Engineer: The target is a TusA family sulfurtransferase from Moraxellaceae, possibly one domain of it: MIFEIDTSGLHCPMPLLKLKMTLRQQADQADDVHIRLISTDPMSQQDIKRYCDIADLVCIQHPNDDKQNKFIFDIHKK

The starting binder is an antibody Fv, numbered sequentially along each chain: VH: EVQLVQSGAEVKEPGSSVKVSCKASGGFEDIYMISWVRQAPGQGLEWMGVIFRLLNRNNYAQKFQGRVTITADESTTTVYMELSSLRSDDTALYYCARGKFGDDSEVDYNTVFYPWGQGTLVTVSS VL: AIRMTQSPSSLSASVGDRVTITCRASQSVSNGLNWYQQKPGKAPKVLIYGVSKLASGVPSRFSGSGSGTDFTLTISRLQPEDFATYYCQQANSYGQSFGGGTKVEIK

Here is the predicted structure of the unmutated complex.
Amino acid sequence: MIFEIDTSGLHCPMPLLKLKMTLRQQADQADDVHIRLISTDPMSQQDIKRYCDIADLVCIQHPNDDKQNKFIFDIHKK
Amino acid sequence: EVQLVQSGAEVKEPGSSVKVSCKASGGFEDIYMISWVRQAPGQGLEWMGVIFRLLNRNNYAQKFQGRVTITADESTTTVYMELSSLRSDDTALYYCARGKFGDDSEVDYNTVFYPWGQGTLVTVSS
Amino acid sequence: AIRMTQSPSSLSASVGDRVTITCRASQSVSNGLNWYQQKPGKAPKVLIYGVSKLASGVPSRFSGSGSGTDFTLTISRLQPEDFATYYCQQANSYGQSFGGGTKVEIK
């Protein structure tokens, strides 16, 4: 099941905090949690990747859409 | 409810360092950011810096850059602020405070300080 | 860093008066403008966050307004418990800063 989190227009650290809150809310579900995070803040690229490394999560960033300044991440447990 | 309990008052010599502790007595679960704010006698509030626990990242006020270090110990649920090269105008009441986001998740970066620690008086004698 | 200029630094008022405190930022700020009340010997208490939103338990006689660089805290009918020092605060990607404070005293 994919949970989409749209953080468009929000700045660091808000995209990361919304990711953390969503992961916490879904902690009692099966290991089949998949999150799609959307951000428009360029700083989120470093922050999301760093957090996923710290939390031992798989993070796959979609190719960037240069015209829209939009960053999309698919995140799940290993 | 989260409570922040700080270490006791300190008297320091000029040129020395002080390290103030701030323990989250209910644990770290809902504490993503801790800021340090000081208040000299009869003066206003002065923000010193913040630690973002989720990223192990700091941001310091320019005035304190190079003199302040904020760290966290996850095992003791304690944040520390160390201020070096002390001088007499560093005499102040030092607070830690949790940066809490409001209930409205659509607000841009906005943290309010709640709760605050009880404050730690640091006196630098001259 | 964004400098916050708060005025007046002090004022004297009577119970029932309308009190206005202003805060000006050195550059435009977003919704990250908050107001705190501090009484002697106590840590500050949040009154207003996000320019105009009342914190839980804060009386409706407190209101916040403004945009860009100019912001206002208003107390519509001053009560005895409102004699305190008030601070504005901004937060942004470069850090946070407080205004110099406004001491509200009974006349």

Where is the site?

Analyst: It covers the target's loop from Leu10 to Pro13 and helical stretches from Met14 to Arg24 and Met43 to Ile54. Every structure and binding change here is computed, not measured.

Engineer: Assess whether the swap light G32Y, in CDR-L1, damages binding.

Analyst: It doesn't; predicted binding is stable, so the start remains the incumbent. Glycine has no steady contact, and tyrosine only grazes the target's Leu10.

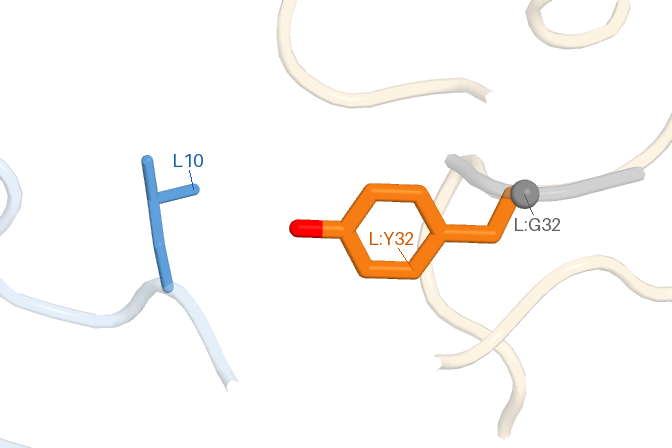
Light G32Y near the target's Leu10, with the old binder laid onto the new pose; old side chains are gray, new ones orange and target residues blue. Here and below, any dashes link polar atoms that lie close in one sampled model; the text follows the consensus of the predictions, so the two can differ.

Engineer: Rate heavy L54A in CDR-H2 with heavy F101L in CDR-H3: helps, hurts, or neutral?

Analyst: Hurts, by prediction. Leu54 rests against the target's Leu16, Lys20 and Tyr51, and Phe101 against its Met14 and Leu17. Both swaps trim hydrophobic surface, a plausible cost, but the variant has no reliable pose.

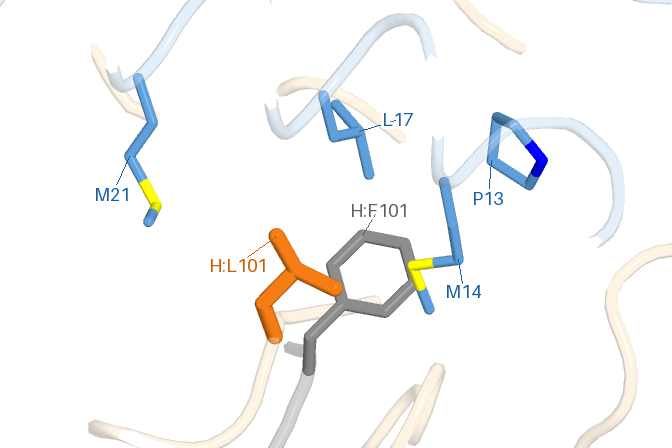
Heavy F101L with the target's Pro13, Met14, Leu17 and Met21.

Engineer: What is the expected affinity change for heavy F52P, in CDR-H2?

Analyst: A large predicted decrease. Phe52 lies against the target's Pro13. Proline removes the aromatic ring and constrains the backbone, which may distort the loop, though its placement is uncertain.

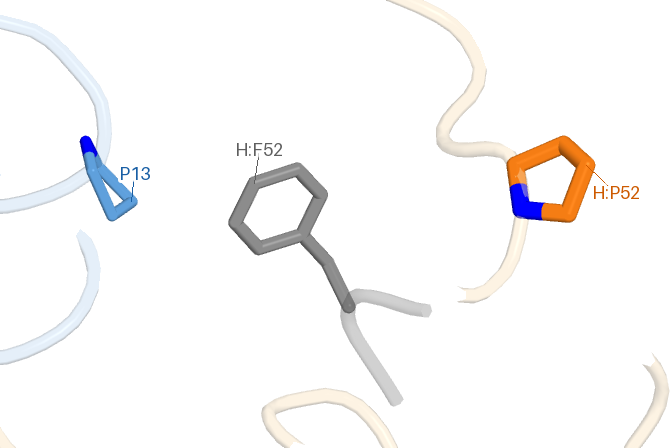
Heavy F52P by the target's Pro13, with the variant laid onto the earlier design's pose.

Engineer: Do heavy L55I in CDR-H2 and heavy D103E and Y109L in CDR-H3 damage binding?

Analyst: They don't; modelled binding improves, making this the incumbent. Ile55 keeps leucine's packing on the target's Leu16, Asp47, Arg50 and Tyr51 and adds Ile54, though the backbone hydrogen bond to Arg50 drops out. Leu109 meets the target's Met14 where tyrosine met Pro13. Residue 103 has no steady contact either way, and heavy Leu54 loses Leu16. Better hydrophobic fit is plausible, but no single swap can take credit.

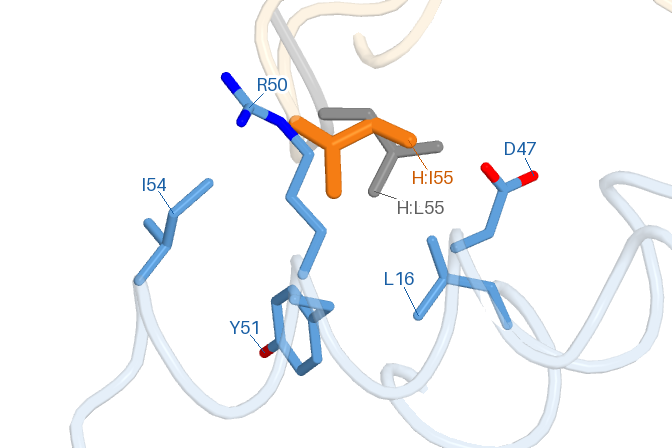
Heavy L55I among the target's Leu16, Asp47, Arg50, Tyr51 and Ile54.

Engineer: How do you rate heavy I55L with light Y94H, in CDR-L3?

Analyst: The pair is predicted to hurt. It undoes the isoleucine and replaces a tyrosine that packs on the target's Cys12 and Pro13 and hydrogen-bonds to Asp47. The shorter histidine may not span those partners, but without a dependable pose either swap could be responsible.

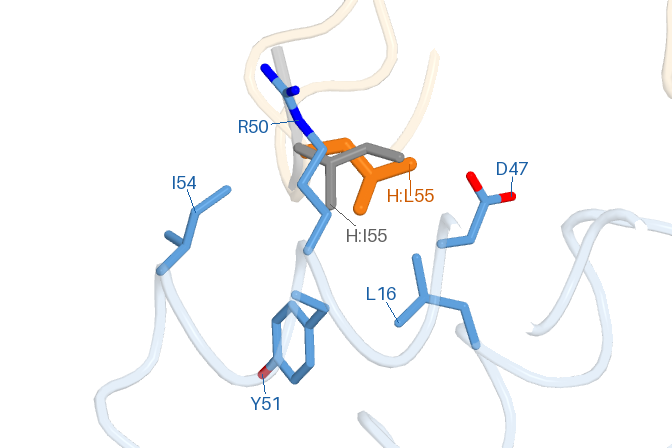
Heavy I55L with the target's Leu16, Asp47, Arg50, Tyr51 and Ile54.

Engineer: What affinity change is expected from heavy F52A, F101D and G102L?

Analyst: A steep computed drop, with no trustworthy pose. In the incumbent, Phe52 covers the target's Pro13, Leu16 and Leu17, Phe101 covers Met14 and Leu17, and neighboring Gly102 has no steady contact. Removing both rings and putting a charge beside that greasy patch probably costs heavily.

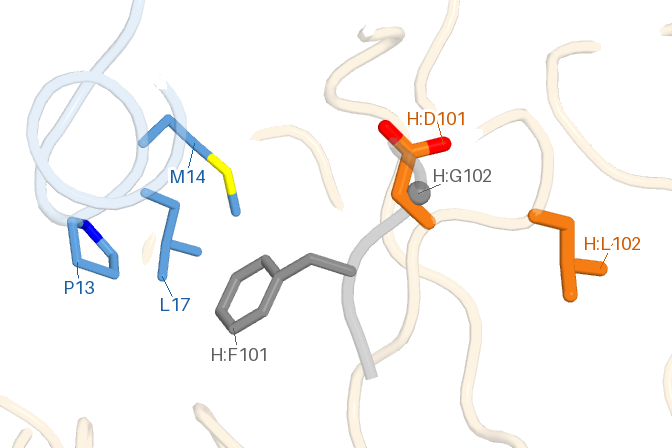
Heavy F101D and G102L near the target's Pro13, Met14 and Leu17.

Engineer: Assess whether heavy F52L damages binding.

Analyst: It doesn't; predicted binding improves, and this becomes the incumbent. Leucine only brushes the three residues phenylalanine packed against, but heavy Arg57 gains packing on the target's Asp47, and heavy Phe101 on Lys18. A smaller hydrophobic side chain may let its neighbors settle closer.

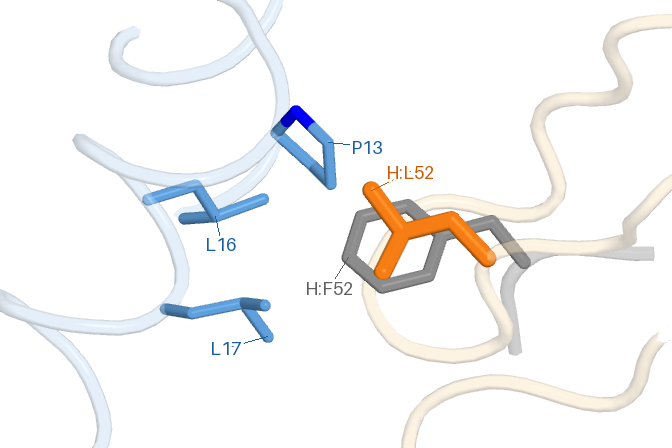
Heavy F52L facing the target's Pro13, Leu16 and Leu17.

Engineer: Rate heavy I55F and L109W with light Y94W.

Analyst: They hurt badly in the model. Ile55 sits between the target's helices, with the backbone bond to Arg50 restored; Leu109 now touches Leu10, and Tyr94 rests on Cys12 and Pro13. Three larger side chains may crowd these spots, though no clear pose shows it.

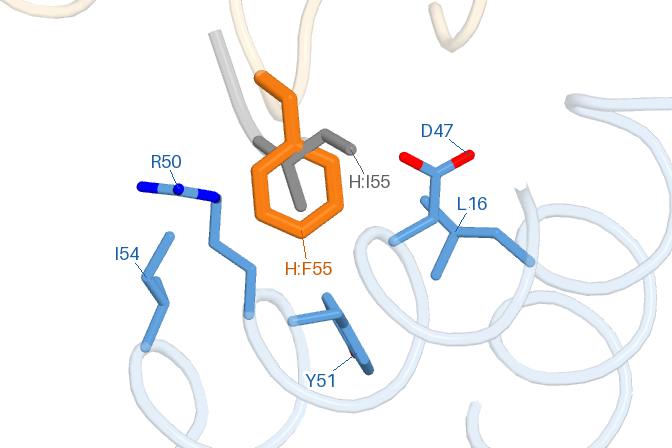
Heavy I55F with the target's Leu16, Asp47, Arg50, Tyr51 and Ile54.

Engineer: What do you expect for affinity with heavy I55Q, F101L and L109V?

Analyst: A large predicted decrease, with the pose unresolved. Glutamine brings a polar group to isoleucine's packing site. Leucine replaces a ring spanning the target's Met14, Leu17, Lys18 and Met21, and valine shortens the reach toward Leu10. Any of these could loosen the packing.

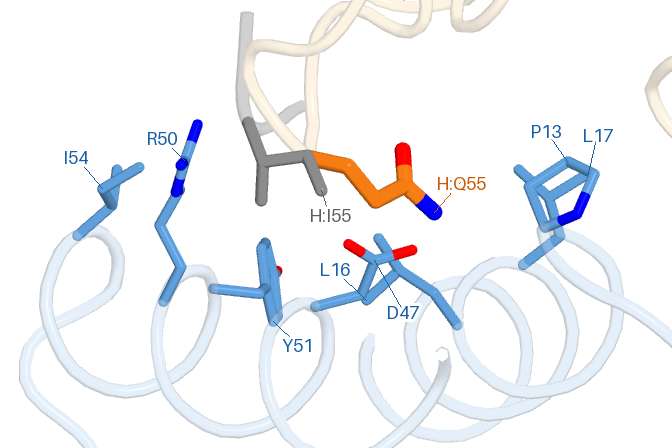
Heavy I55Q near the target's Leu16, Asp47, Arg50, Tyr51 and Ile54, with the variant laid onto the earlier design's pose.

Engineer: Does heavy L52T damage binding?

Analyst: It does; modelled binding suffers, so leucine stays. Threonine still skims the target's Pro13 and Leu16 but loses Leu17. It is probably too short and polar for this hydrophobic surface.

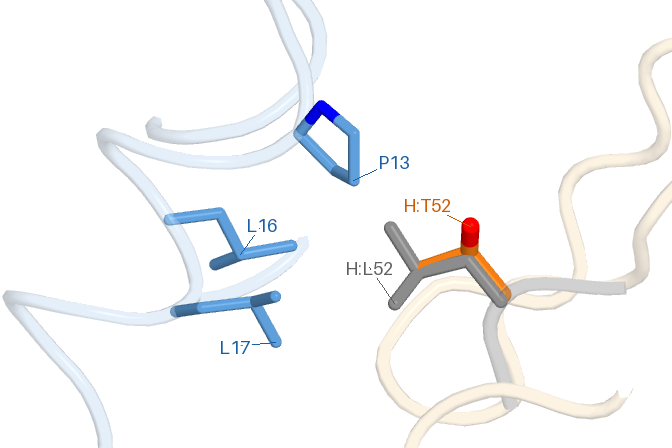
Heavy L52T beside the target's Pro13, Leu16 and Leu17.

Engineer: Heavy F101Y with V107G, both in CDR-H3: helps, hurts, or neutral?

Analyst: Helps, by prediction, and the pair joins the incumbent. Tyrosine keeps all four of phenylalanine's partners, while residue 107 has no steady contact before or after. Heavy Met33 gains packing on the target's Leu17, and heavy Glu103 forms a salt bridge with Lys18. The hydroxyl or glycine's flexibility may reposition the loop; this step cannot separate them.

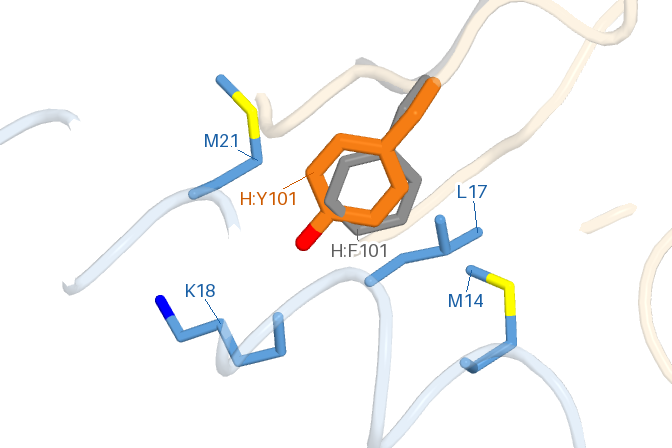
Heavy F101Y against the target's Met14, Leu17, Lys18 and Met21.

Engineer: What is the expected affinity change for heavy L52I and L54I, plus heavy T111G in CDR-H3?

Analyst: A sharp computed decrease. Residue 52 loses its faint touch on the target's Pro13, residue 54 keeps Leu16 and Lys20 but loses Tyr51, and residue 111 loses Met14. Heavy Tyr32, Met33 and Ile55 also lose the target's Met21, Leu17 and Ile54, respectively. Branching next to the backbone may fit poorly at 52 and 54, though deleting threonine's side chain could matter too.

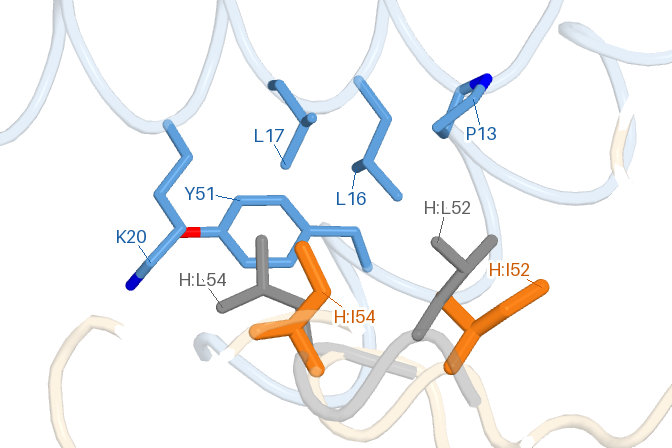
Heavy L54I and L52I with the target's Pro13, Leu16, Leu17, Lys20 and Tyr51.

Engineer: Assess whether heavy G102V with light N92Y, in CDR-L3, damages binding.

Analyst: It doesn't; predicted binding holds steady, and the incumbent stands. Residue 102 still has no steady contact. Asparagine grazes the target's His11, Cys12 and Met14, whereas tyrosine packs on and hydrogen-bonds to His11. The contacts don't explain why that brings no gain.

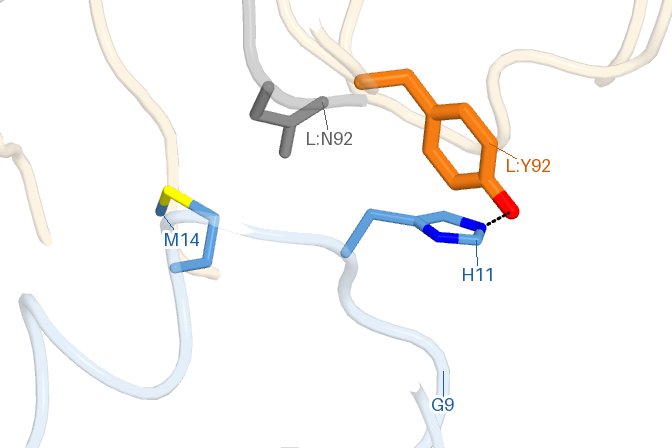
Light N92Y near the target's Gly9, His11 and Met14.

Engineer: Rate light G32Y on this incumbent.

Analyst: Neutral in the model. Tyrosine now packs on the target's Leu10, where glycine offers nothing steady, but this contact may be too peripheral to matter.

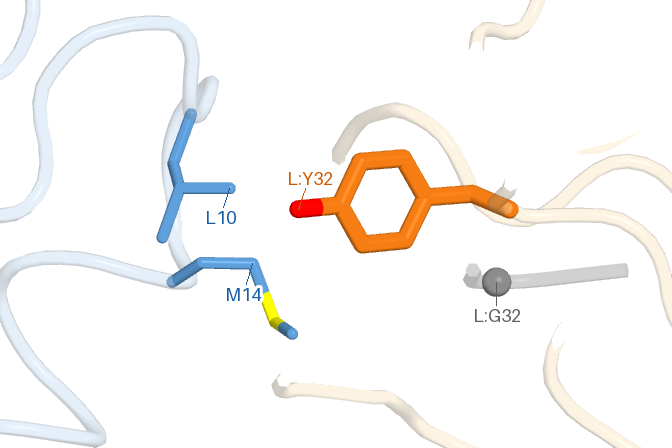
Light G32Y beside the target's Leu10 and Met14.

Engineer: What affinity change is expected from heavy Y114D in CDR-H3, light G32Y, and light Q96Y in CDR-L3?

Analyst: None to speak of is predicted. None of the original residues has a steady contact. Asp114 stays clear, light Tyr32 again meets the target's Leu10, and Tyr96 just brushes Pro13. Extra rings along this loop seem merely tolerated.

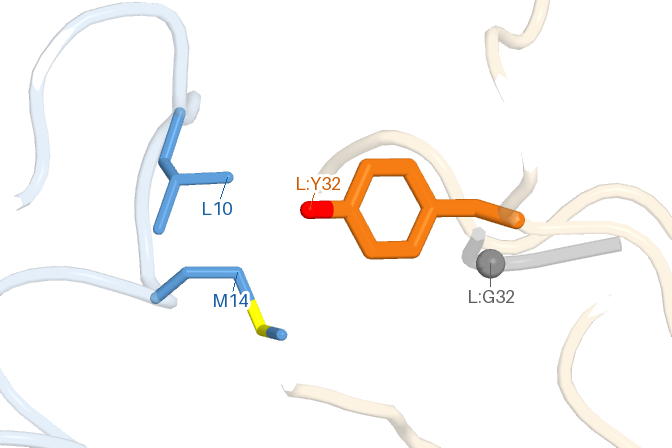
Light G32Y with the target's Leu10 and Met14.

Engineer: Does heavy Y114D with light A91L and N92Y damage binding?

Analyst: It doesn't; computed binding is stable, and the incumbent stays. Residues 114 and 91 remain without steady contacts, while Tyr92 trades asparagine's faint touches for packing on the target's His11. Heavy Glu29 gains a salt bridge to Arg24, light Asn31 a hydrogen bond to His11's backbone, and light Tyr94 packing on Met43. Why these add no benefit is unclear.

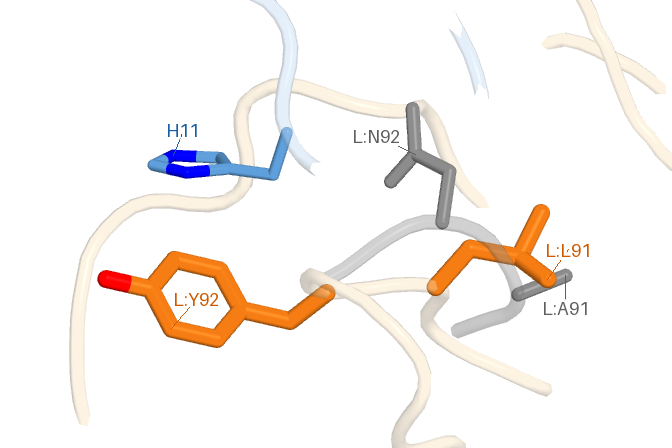
Light N92Y and A91L near the target's His11, with the old binder laid onto the new pose.

Engineer: Which design is best overall?

Analyst: The one carrying heavy F52L, L55I, F101Y, D103E, V107G and Y109L: VH: EVQLVQSGAEVKEPGSSVKVSCKASGGFEDIYMISWVRQAPGQGLEWMGVILRLINRNNYAQKFQGRVTITADESTTTVYMELSSLRSDDTALYYCARGKYGEDSEGDLNTVFYPWGQGTLVTVSS VL: AIRMTQSPSSLSASVGDRVTITCRASQSVSNGLNWYQQKPGKAPKVLIYGVSKLASGVPSRFSGSGSGTDFTLTISRLQPEDFATYYCQQANSYGQSFGGGTKVEIK

Its predicted binding is far better than the start's, though the modelled interface is only moderately certain.

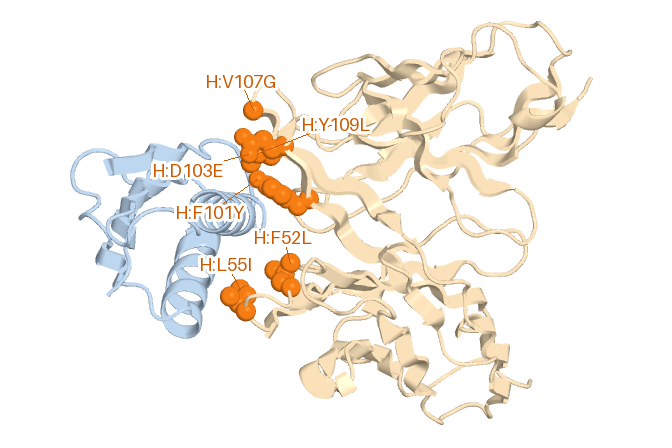
The whole final complex, with the target pale blue, the binder pale orange and side chains differing from the start as orange spheres.

Engineer: What does this target want from a binder?

Analyst: The predictions favor hydrophobic packing on its helices, mostly from the heavy chain: leucine at 52 and 54 and isoleucine at 55 around the target's Leu16, an aromatic at 101 over Met14, Leu17 and Met21, and Leu109 and Thr111 against Met14. Heavy Tyr32 and Met33 also cover Leu17. Around that core, heavy Asp30, Arg57 and Glu103 pair with the target's Arg24, Asp47 and Lys18.

They disfavor proline or threonine at heavy 52. On evidence from combined swaps only, they also disfavor shrinking heavy 54 or 101, isoleucine at 52 and 54, polar or bulky residues at 55, and replacing light Tyr94. Added light-chain tyrosines along the target's loop bring no clear predicted gain.